# Nanobody design against the major tail protein

The target was the major tail protein, or possibly one domain of it. The site consisted mostly of loops, with a hydrophobic helical patch alongside.

Target sequence: MAGDIANPRLWVGADLWTAPVGTMLPTDLATEMTTVAAWKAVGLLSEDGASEGRDEDTSDFYAWGGKLIRVRRSKHKRTITVTCLEDNLVVFGLVNPGSSVTTTSGVNTRKIRIPKSERVAFCLELEDGDITRRRFIRQGEVTAVGEVALSDSALQAFELTITIYPDADDVLYEDIDNDPQGNVPEVPAG

Starting nanobody: QVQLVESGGGLVQAGGSLRLSCAASGFTIDDYSNYWYRQAPGKEREWVAAIFLFLNSTEYADSVKGRFTISRDNAKNTVYLQMNSLKPEDTAVYYCYVIIGEEYWGQGTQVTVSA

The predicted pose of the binder on its target:
């Protein structure tokens, strides 16, 4: 048997955090995200988990006689979809950038405006026992929000589709984890 | 054309204050989040402060929170950074920054804080 049964991951814990672009990410996984005040948690997430979407165009090129000689890929788009279960101020801000809230004597008035385009940083923090992964998205944008059910038979939930923008080096996101199965030998500094 | 022009930098003694300005053209500043970054010699550029469309709130790096204040004047299309209780560690080139499909940077203004 070539596999190791301890290596498959079941992400039993998850948190999604958001902050202004350029906010420092704690790379020491033992240091809590809240040590950087600008990181705000979205709260409870659905057990349906996070889904990574991938889409791109392809073009096929043939030689005379029909032999396939090249496939070109273009227009790469990477997304993460999560479902938020809380209607807190962080979720409100992600769903409705440019909107406002005022509170008077415990009564909230929310003015919902057509959402503006806004890029923010995200960190998807995943846990499986002692294994932690922080997926850092330097620039993400909520580009779609699923239908919100208002009923007595299903929880109100906000399905966010986050479009991931690459940086100048074409990096989409960075995963930082303490999972030993991913370890590589260190190269001594020359 | 999107342009950002910083001004107001200079030399100041520790404990002093400066107010930086970022004059914007080619876009309306209150349609976007507005940022200040800084870069000290030999270090990477780091985020300092933001006016953030998310909740229409201001956010600050922990190293400057309580000392720096970001604001804007929509009539002048200008973003400000009021820097108080300056420390030698605040010495850097300060940049304003905005994302409008693409990233746009100003050319920067030097702030030097002497002991």
């Amino acid at each position: 048997m070539a596999g190791d049964i301890a290596n498959p991951r079941l992400w039993v814990g998850a948190d999604l955090w958001t902050a202004p672009v350029g906010t420092m990410l704690p790379t020491d996984l033992a240091t809590e995200m809240t040590t950087v005040a600008a990181w705000k948690a979205v709260g409870l997430l659905s057990e349906d988990g996070a889904s990574e979407g991938r889409d791109e165009d392809t073009s096929d090129f043939y030689a005379w006689g029909g032999k396939l000689i090249r496939v070109r890929r273009s227009k790469h788009k990477r997304t993460i979809t999560v479902t938020c279960l809380e209607d807190n101020l962080v979720v409100f801000g992600l769903v409705n950038p440019g909107s406002s809230v005022t509170t008077t004597s415990g009564v909230n008035t929310r003015k919902i405006r057509i959402p503006k385009s806004e890029r923010v940083a995200f960190c998807l923090e995943l846990e499986d026992g002692d294994i932690t992964r922080r997926r850092f998205i330097r620039q993400g944008e909520v580009t779609a929000v699923g239908e919100v059910a208002l009923s007595d038979s299903a929880l109100q939930a906000f399905e966010l589709t986050i479009t991931i923008y690459p940086d100048a080096d074409d990096v989409l996101y960075e995963d930082i984890d303490n999972d030993p199965q991913g370890n590589v030998p260190e190269v001594p500094a020359g | 054309q999107v342009q950002l022009v910083e001004s107001g930098g200079g030399l100041v003694q520790a404990g002093g204050s400066l107010r930086l300005s970022c004059a914007a053209s080619g876009f309306t500043i209150d349609d976007y989040s507005n940022y200040w970054y800084r870069q000290a010699p030999g270090k990477e550029r780091e985020w300092v402060a933001a006016i953030f469309l998310f909740l229409n709130s201001t956010e600050y790096a922990d190293s400057v929170k309580g000392r720096f204040t970001i604001s804007r004047d929509n009539a002048k299309n200008t973003v400000y950074l009021q820097m108080n209780s300056l420390k030698p560690e605040d010495t850097a080139v300060y940049y304003c920054y905005v994302i409008i499909g693409e990233e746009y940077w100003g050319q920067g203004t030097q702030v030097t804080v002497s002991a």

Numbering runs sequentially along each chain and follows no antibody scheme. In the starting model, the nanobody's framework and CDRs met target P20 to T23, CDR2 reached the patch at target L89 to L94, and all three CDRs touched the charged target loop from K116 to R119.

All structures and binding outcomes here were computed, not measured. A script chose the substitutions, making each candidate from the best design so far.

## Polar contacts of CDR1 and CDR3

The S33Y/G101Q candidate was predicted to bind far less strongly than the start. Binder S33 had hydrogen-bonded to target E118, and the G101 backbone to target R119. No reliable complex emerged afterwards. Larger side chains may have crowded this loop, though neither substitution was tried alone.

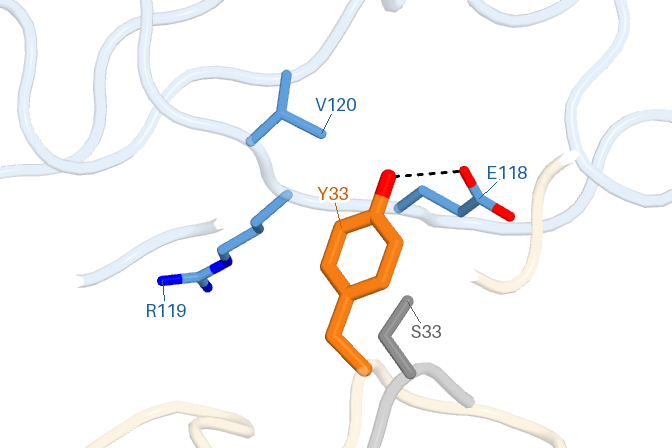
S33Y near target E118, R119 and V120, with the old side chain gray, the new one orange and target residues blue. The close-ups each come from a single predicted structure, whose polar contacts are dashed; only those that persist from model to model count as bonds in the text.

I'd call D31E/E103Y a heavy loser for predicted binding. Binder D31 had formed a salt bridge with target K116, and E103 a hydrogen bond with target Q139. The candidate could not be placed with confidence, and either lengthening the first acid or removing the second could have been responsible.

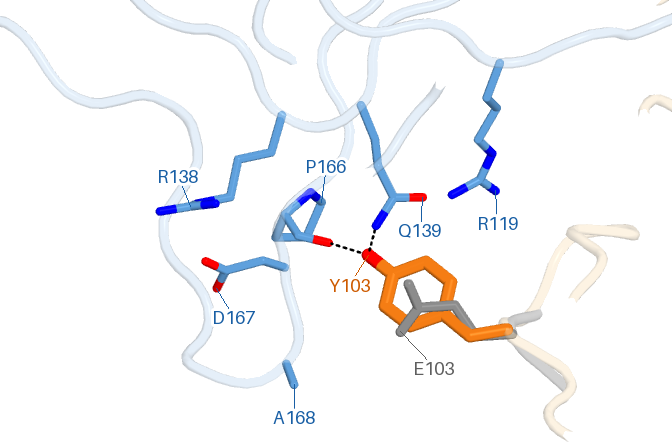
E103Y near target R119, R138 and Q139.

## CDR2 and the hydrophobic surfaces

After L55V, the modelled interface was plausibly as stable as before, and leucine stayed. Binder L55 had rested against target L89, F92 and G93, whereas the shorter valine reached only F92. A smaller hydrophobic contact apparently sufficed.

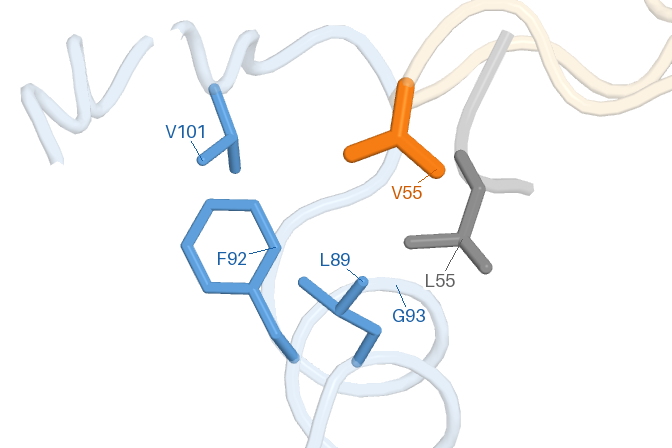
L55V beside target L89, F92, G93 and V101.

The F54Q/L55S candidate was dropped, with weaker predicted binding. Binder F54 had contacted target T18, V90, G93 and L94 and bonded through its backbone to E118; glutamine kept only G93. Serine merely grazed target F92, S99 and V101, and binder Y35 lost its hydrogen bond to target V21. Two polar side chains together probably suited this greasy patch poorly.

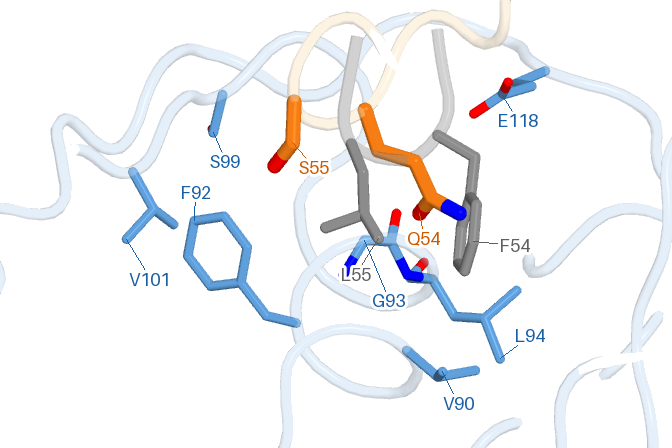
F54Q/L55S beside target F92, G93, L94 and E118.

The computed outcome of L53R for target engagement was a large loss. Binder L53 had lain against target K116 and E118, its backbone hydrogen-bonded to E118. Arginine gave no trustworthy pose, perhaps because it put positive charge beside the lysine.

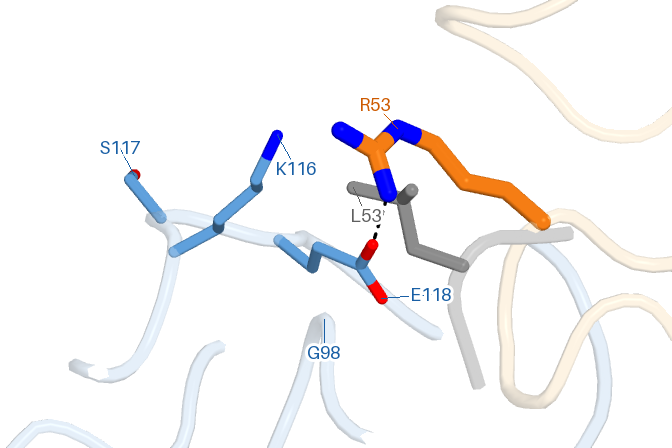
L53R near target G98, K116 and E118.

Y32R/F52I seemed to help predicted binding and became the best design so far. Binder position 32 had no steady target contact before or after. F52 had touched target A19, P20, E118 and V120, while isoleucine kept only P20. Binder F54 picked up E118 and V120 and ceded V90 to binder L55, which left L89 and G93. This repacking may have helped, but neither substitution could be credited alone.

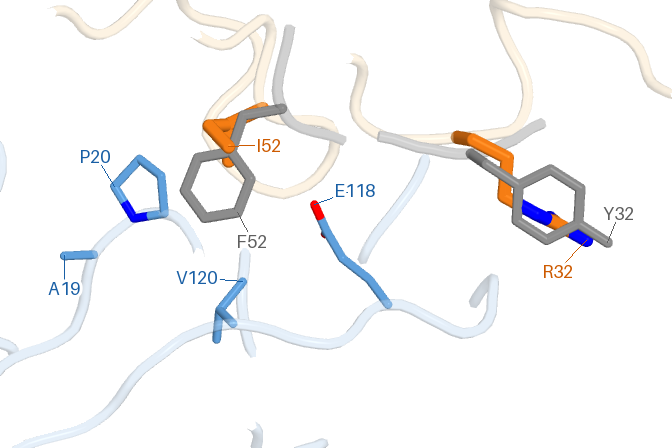
Y32R/F52I with target A19, P20, E118 and V120.

The L53Q candidate was expected to bind far more weakly than the best design so far. Leucine had been lying against target G98, K116 and E118, and glutamine left the placement uncertain. Since a neutral polar residue also failed, lost hydrophobic packing seemed a better explanation than charge alone.

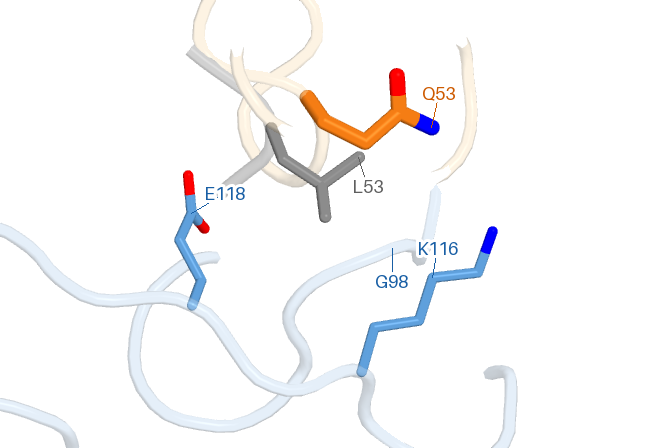
L53Q laid onto the earlier design's pose, with target G98, K116 and E118.

## The R119 contact and the body of CDR1

I'd rate G101N neutral for predicted binding, and it was not kept. The binder's backbone hydrogen bond to target R119 gave way to a glancing contact, suggesting that this bond was dispensable.

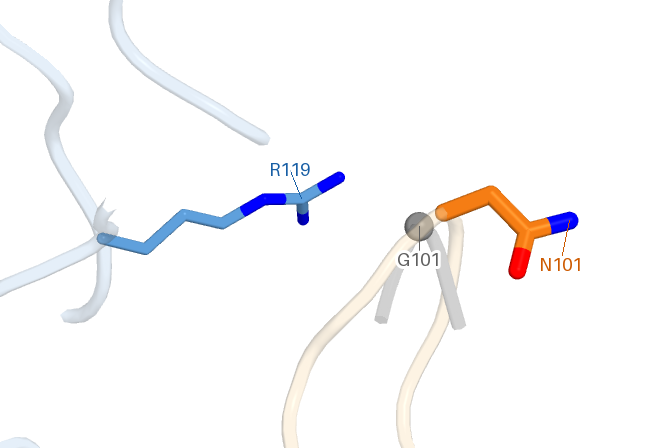
G101N beside target R119.

With L53E/I99L, the modelled interface was plausibly much less stable. Binder L53 had contacted target G98, K116 and E118, and I99 had leaned on target R119; no dependable pose remained. Another polar residue at 53 could account for the loss, leaving the effect of leucine at 99 unknown.

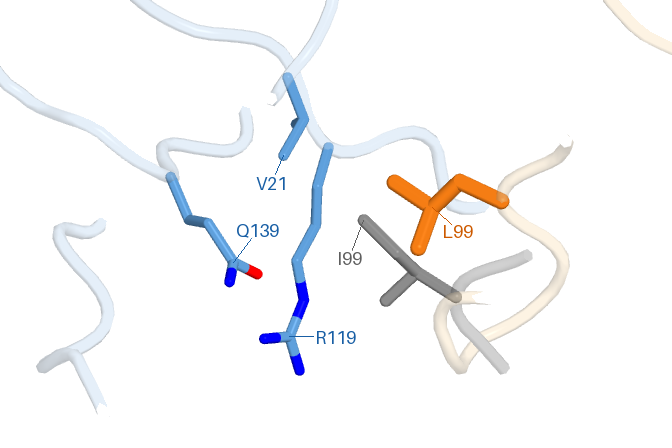
I99L near target V21, R119 and Q139.

The N34T candidate was one to drop, predicted to bind worse. Neither residue at this binder position touched the target steadily, so the contacts did not explain the result.

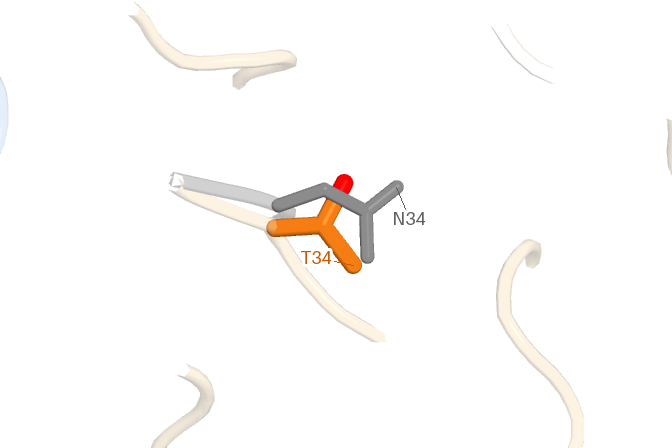
N34T, with no target residue close enough to be drawn.

## The helical patch and the P20 loop

For predicted engagement, F54A was an improvement, and it was carried forward. The binder's phenylalanine had touched target T18, G93, L94, P97, E118 and V120. Alanine kept L94 and E118, including the backbone bond to E118, and gained a backbone-to-backbone hydrogen bond with L94. Binder L53 also shifted its packing from target E118 to P97. Removing the ring probably let the main chains approach more closely.

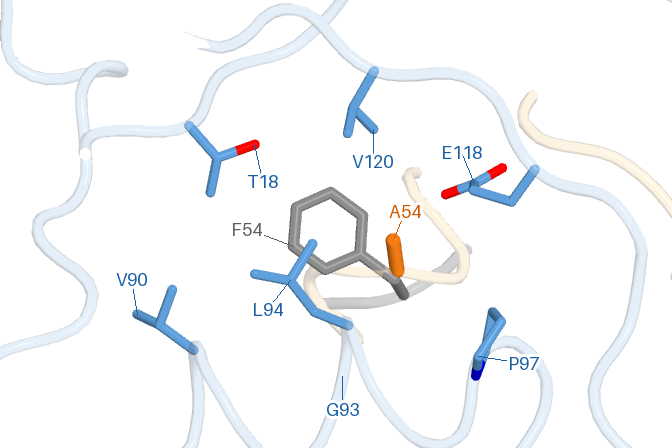
F54A among target T18, G93, L94, P97, E118 and V120.

Y35F/I99T seemed to hurt predicted binding badly. Binder Y35 had covered target P20 and V21 and hydrogen-bonded to the V21 backbone, while I99 touched target V21 and R119. No convincing complex formed. Phenylalanine lacks the hydroxyl for that bond and threonine offers less hydrophobic surface, so either could have mattered.

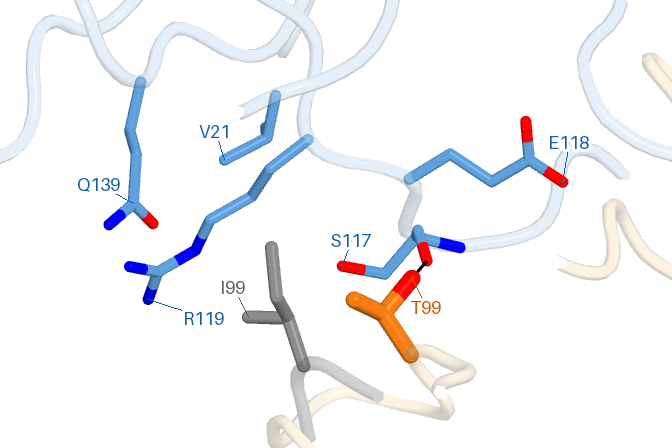
I99T near target V21, R119 and Q139.

The N56A/E59W candidate was computed to bind much less strongly than the best design so far. Binder N56 had only brushed target S99 to V101, and alanine made no steady contact. Tryptophan at 59 lay against target A19, P20, A38 and K40, but gave up glutamate's salt bridge to K40. Binder W47 gained a hydrogen bond to target T23 while losing A38, and binder A50 and E103 lost contacts with target P20 and R138, respectively. Added bulk apparently did not repay the lost charge pairing.

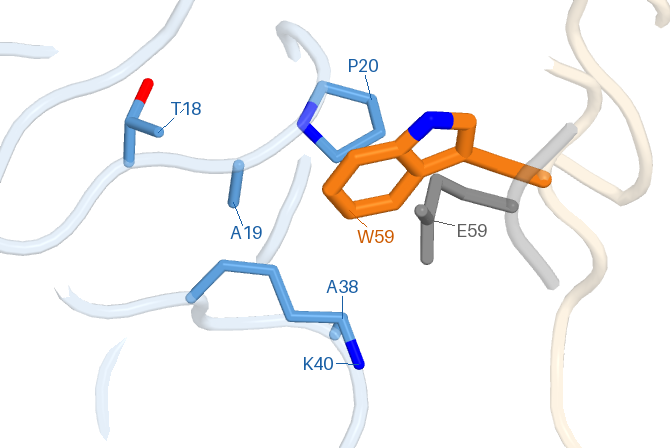
E59W beside target A19, P20, A38 and K40.

I'd count I52T/L53Y a loser by a wide predicted margin. Binder I52 had touched target P20, and L53 target P97, G98 and K116. The candidate found no reliable pose. That fitted a need for leucine's shape at 53, although threonine may have contributed.

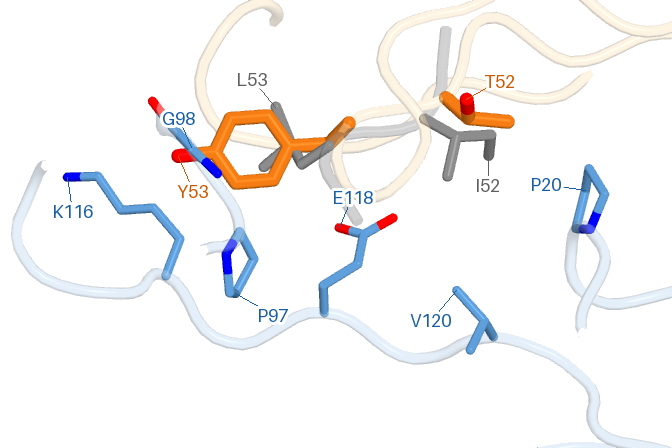
I52T/L53Y with target P20, P97, G98, K116 and E118.

## The charged loop and its surroundings

After Y97A/I99D, the predicted interface was plausibly far less stable. Binder Y97 had grazed target V21 and Q139, and alanine held neither. Aspartate at 99 hydrogen-bonded to the target R119 backbone but lost isoleucine's contact with V21. Binder A54 also lost its bond to target L94, and binder E103 its salt bridge to target R138. The new bond may not have offset placing a charge beside a hydrophobic surface.

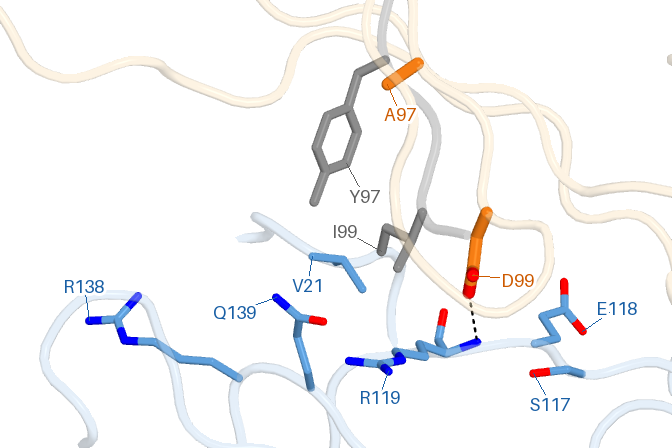
Y97A/I99D near target V21, R119, R138 and Q139.

The I29V candidate brought no predicted gain or loss and was set aside. Neither binder side chain made steady contact with the target, consistent with a harmless trim.

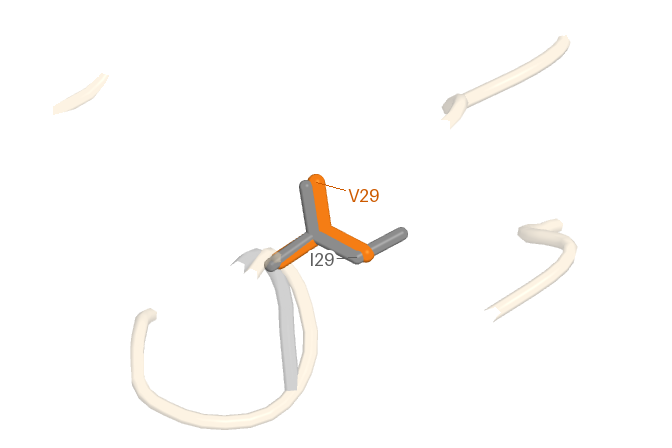
I29V, with no target residue near enough to be drawn.

The outcome of R32H/I52R was an improvement in predicted engagement, and both substitutions were kept. Binder R32 had skimmed target S117, whereas histidine made no steady contact. Arginine at 52 retained target P20, reached V120 and formed a salt bridge with E118. Binder L53, A54 and L55 regained target E118, G93 and L89, respectively, although the A54 bond to target L94 and the E103 bridge to target R138 disappeared. Arginine's reach and charge offered a likely explanation, but its effect was not isolated.

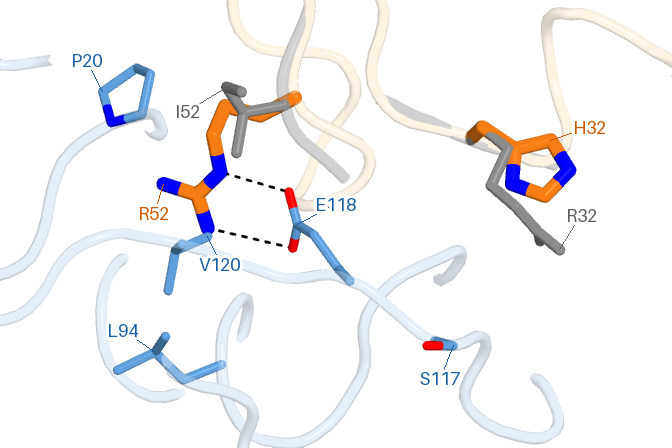
R32H/I52R with target P20, S117, E118 and V120.

## The whole interface

The best design overall carried Y32H/F52R/F54A relative to the start. It was predicted to bind far better, with a confidently modelled interface.

Final nanobody: QVQLVESGGGLVQAGGSLRLSCAASGFTIDDHSNYWYRQAPGKEREWVAAIRLALNSTEYADSVKGRFTISRDNAKNTVYLQMNSLKPEDTAVYYCYVIIGEEYWGQGTQVTVSA

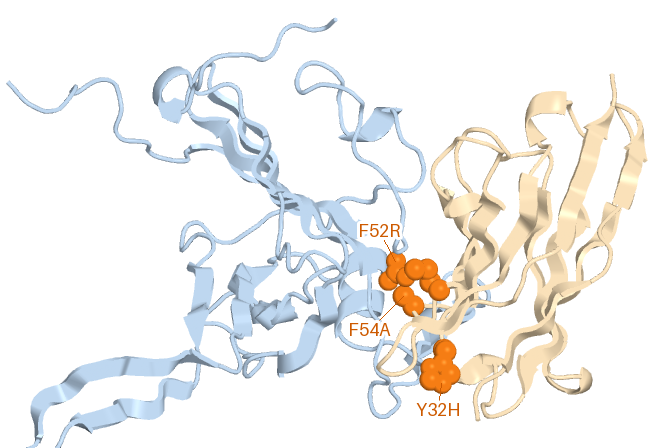
The final complex, with the target pale blue, the binder pale orange and side chains that differ from the start as orange spheres.

The predictions favored a CDR2 with arginine at 52 paired with target E118, leucine at 53 against target K116, a small alanine at 54 beside target G93, and leucine or valine at 55 on target F92. Alanine at 54 was the only gain shown by a lone substitution.

Around that core, the favored design kept binder Y35 and Y37 bonded to the target V21 backbone, W47 over the target P20 loop, and hydrophobic I99 against target V21 and R119. Binder D31 and E59 supplied acids for target K116 and K40, while S33 and E103 hydrogen-bonded to target E118 and Q139. Support for these positions was weaker, since they were changed only in pairs or not at all.

The predictions argued most directly against polar or charged residues at binder 53, and against threonine at 34. Paired substitutions also cautioned against bulk at 33 or 59, replacing I99, and making 54 and 55 polar together. Valine at 29 and asparagine at 101 were tolerated without predicted benefit.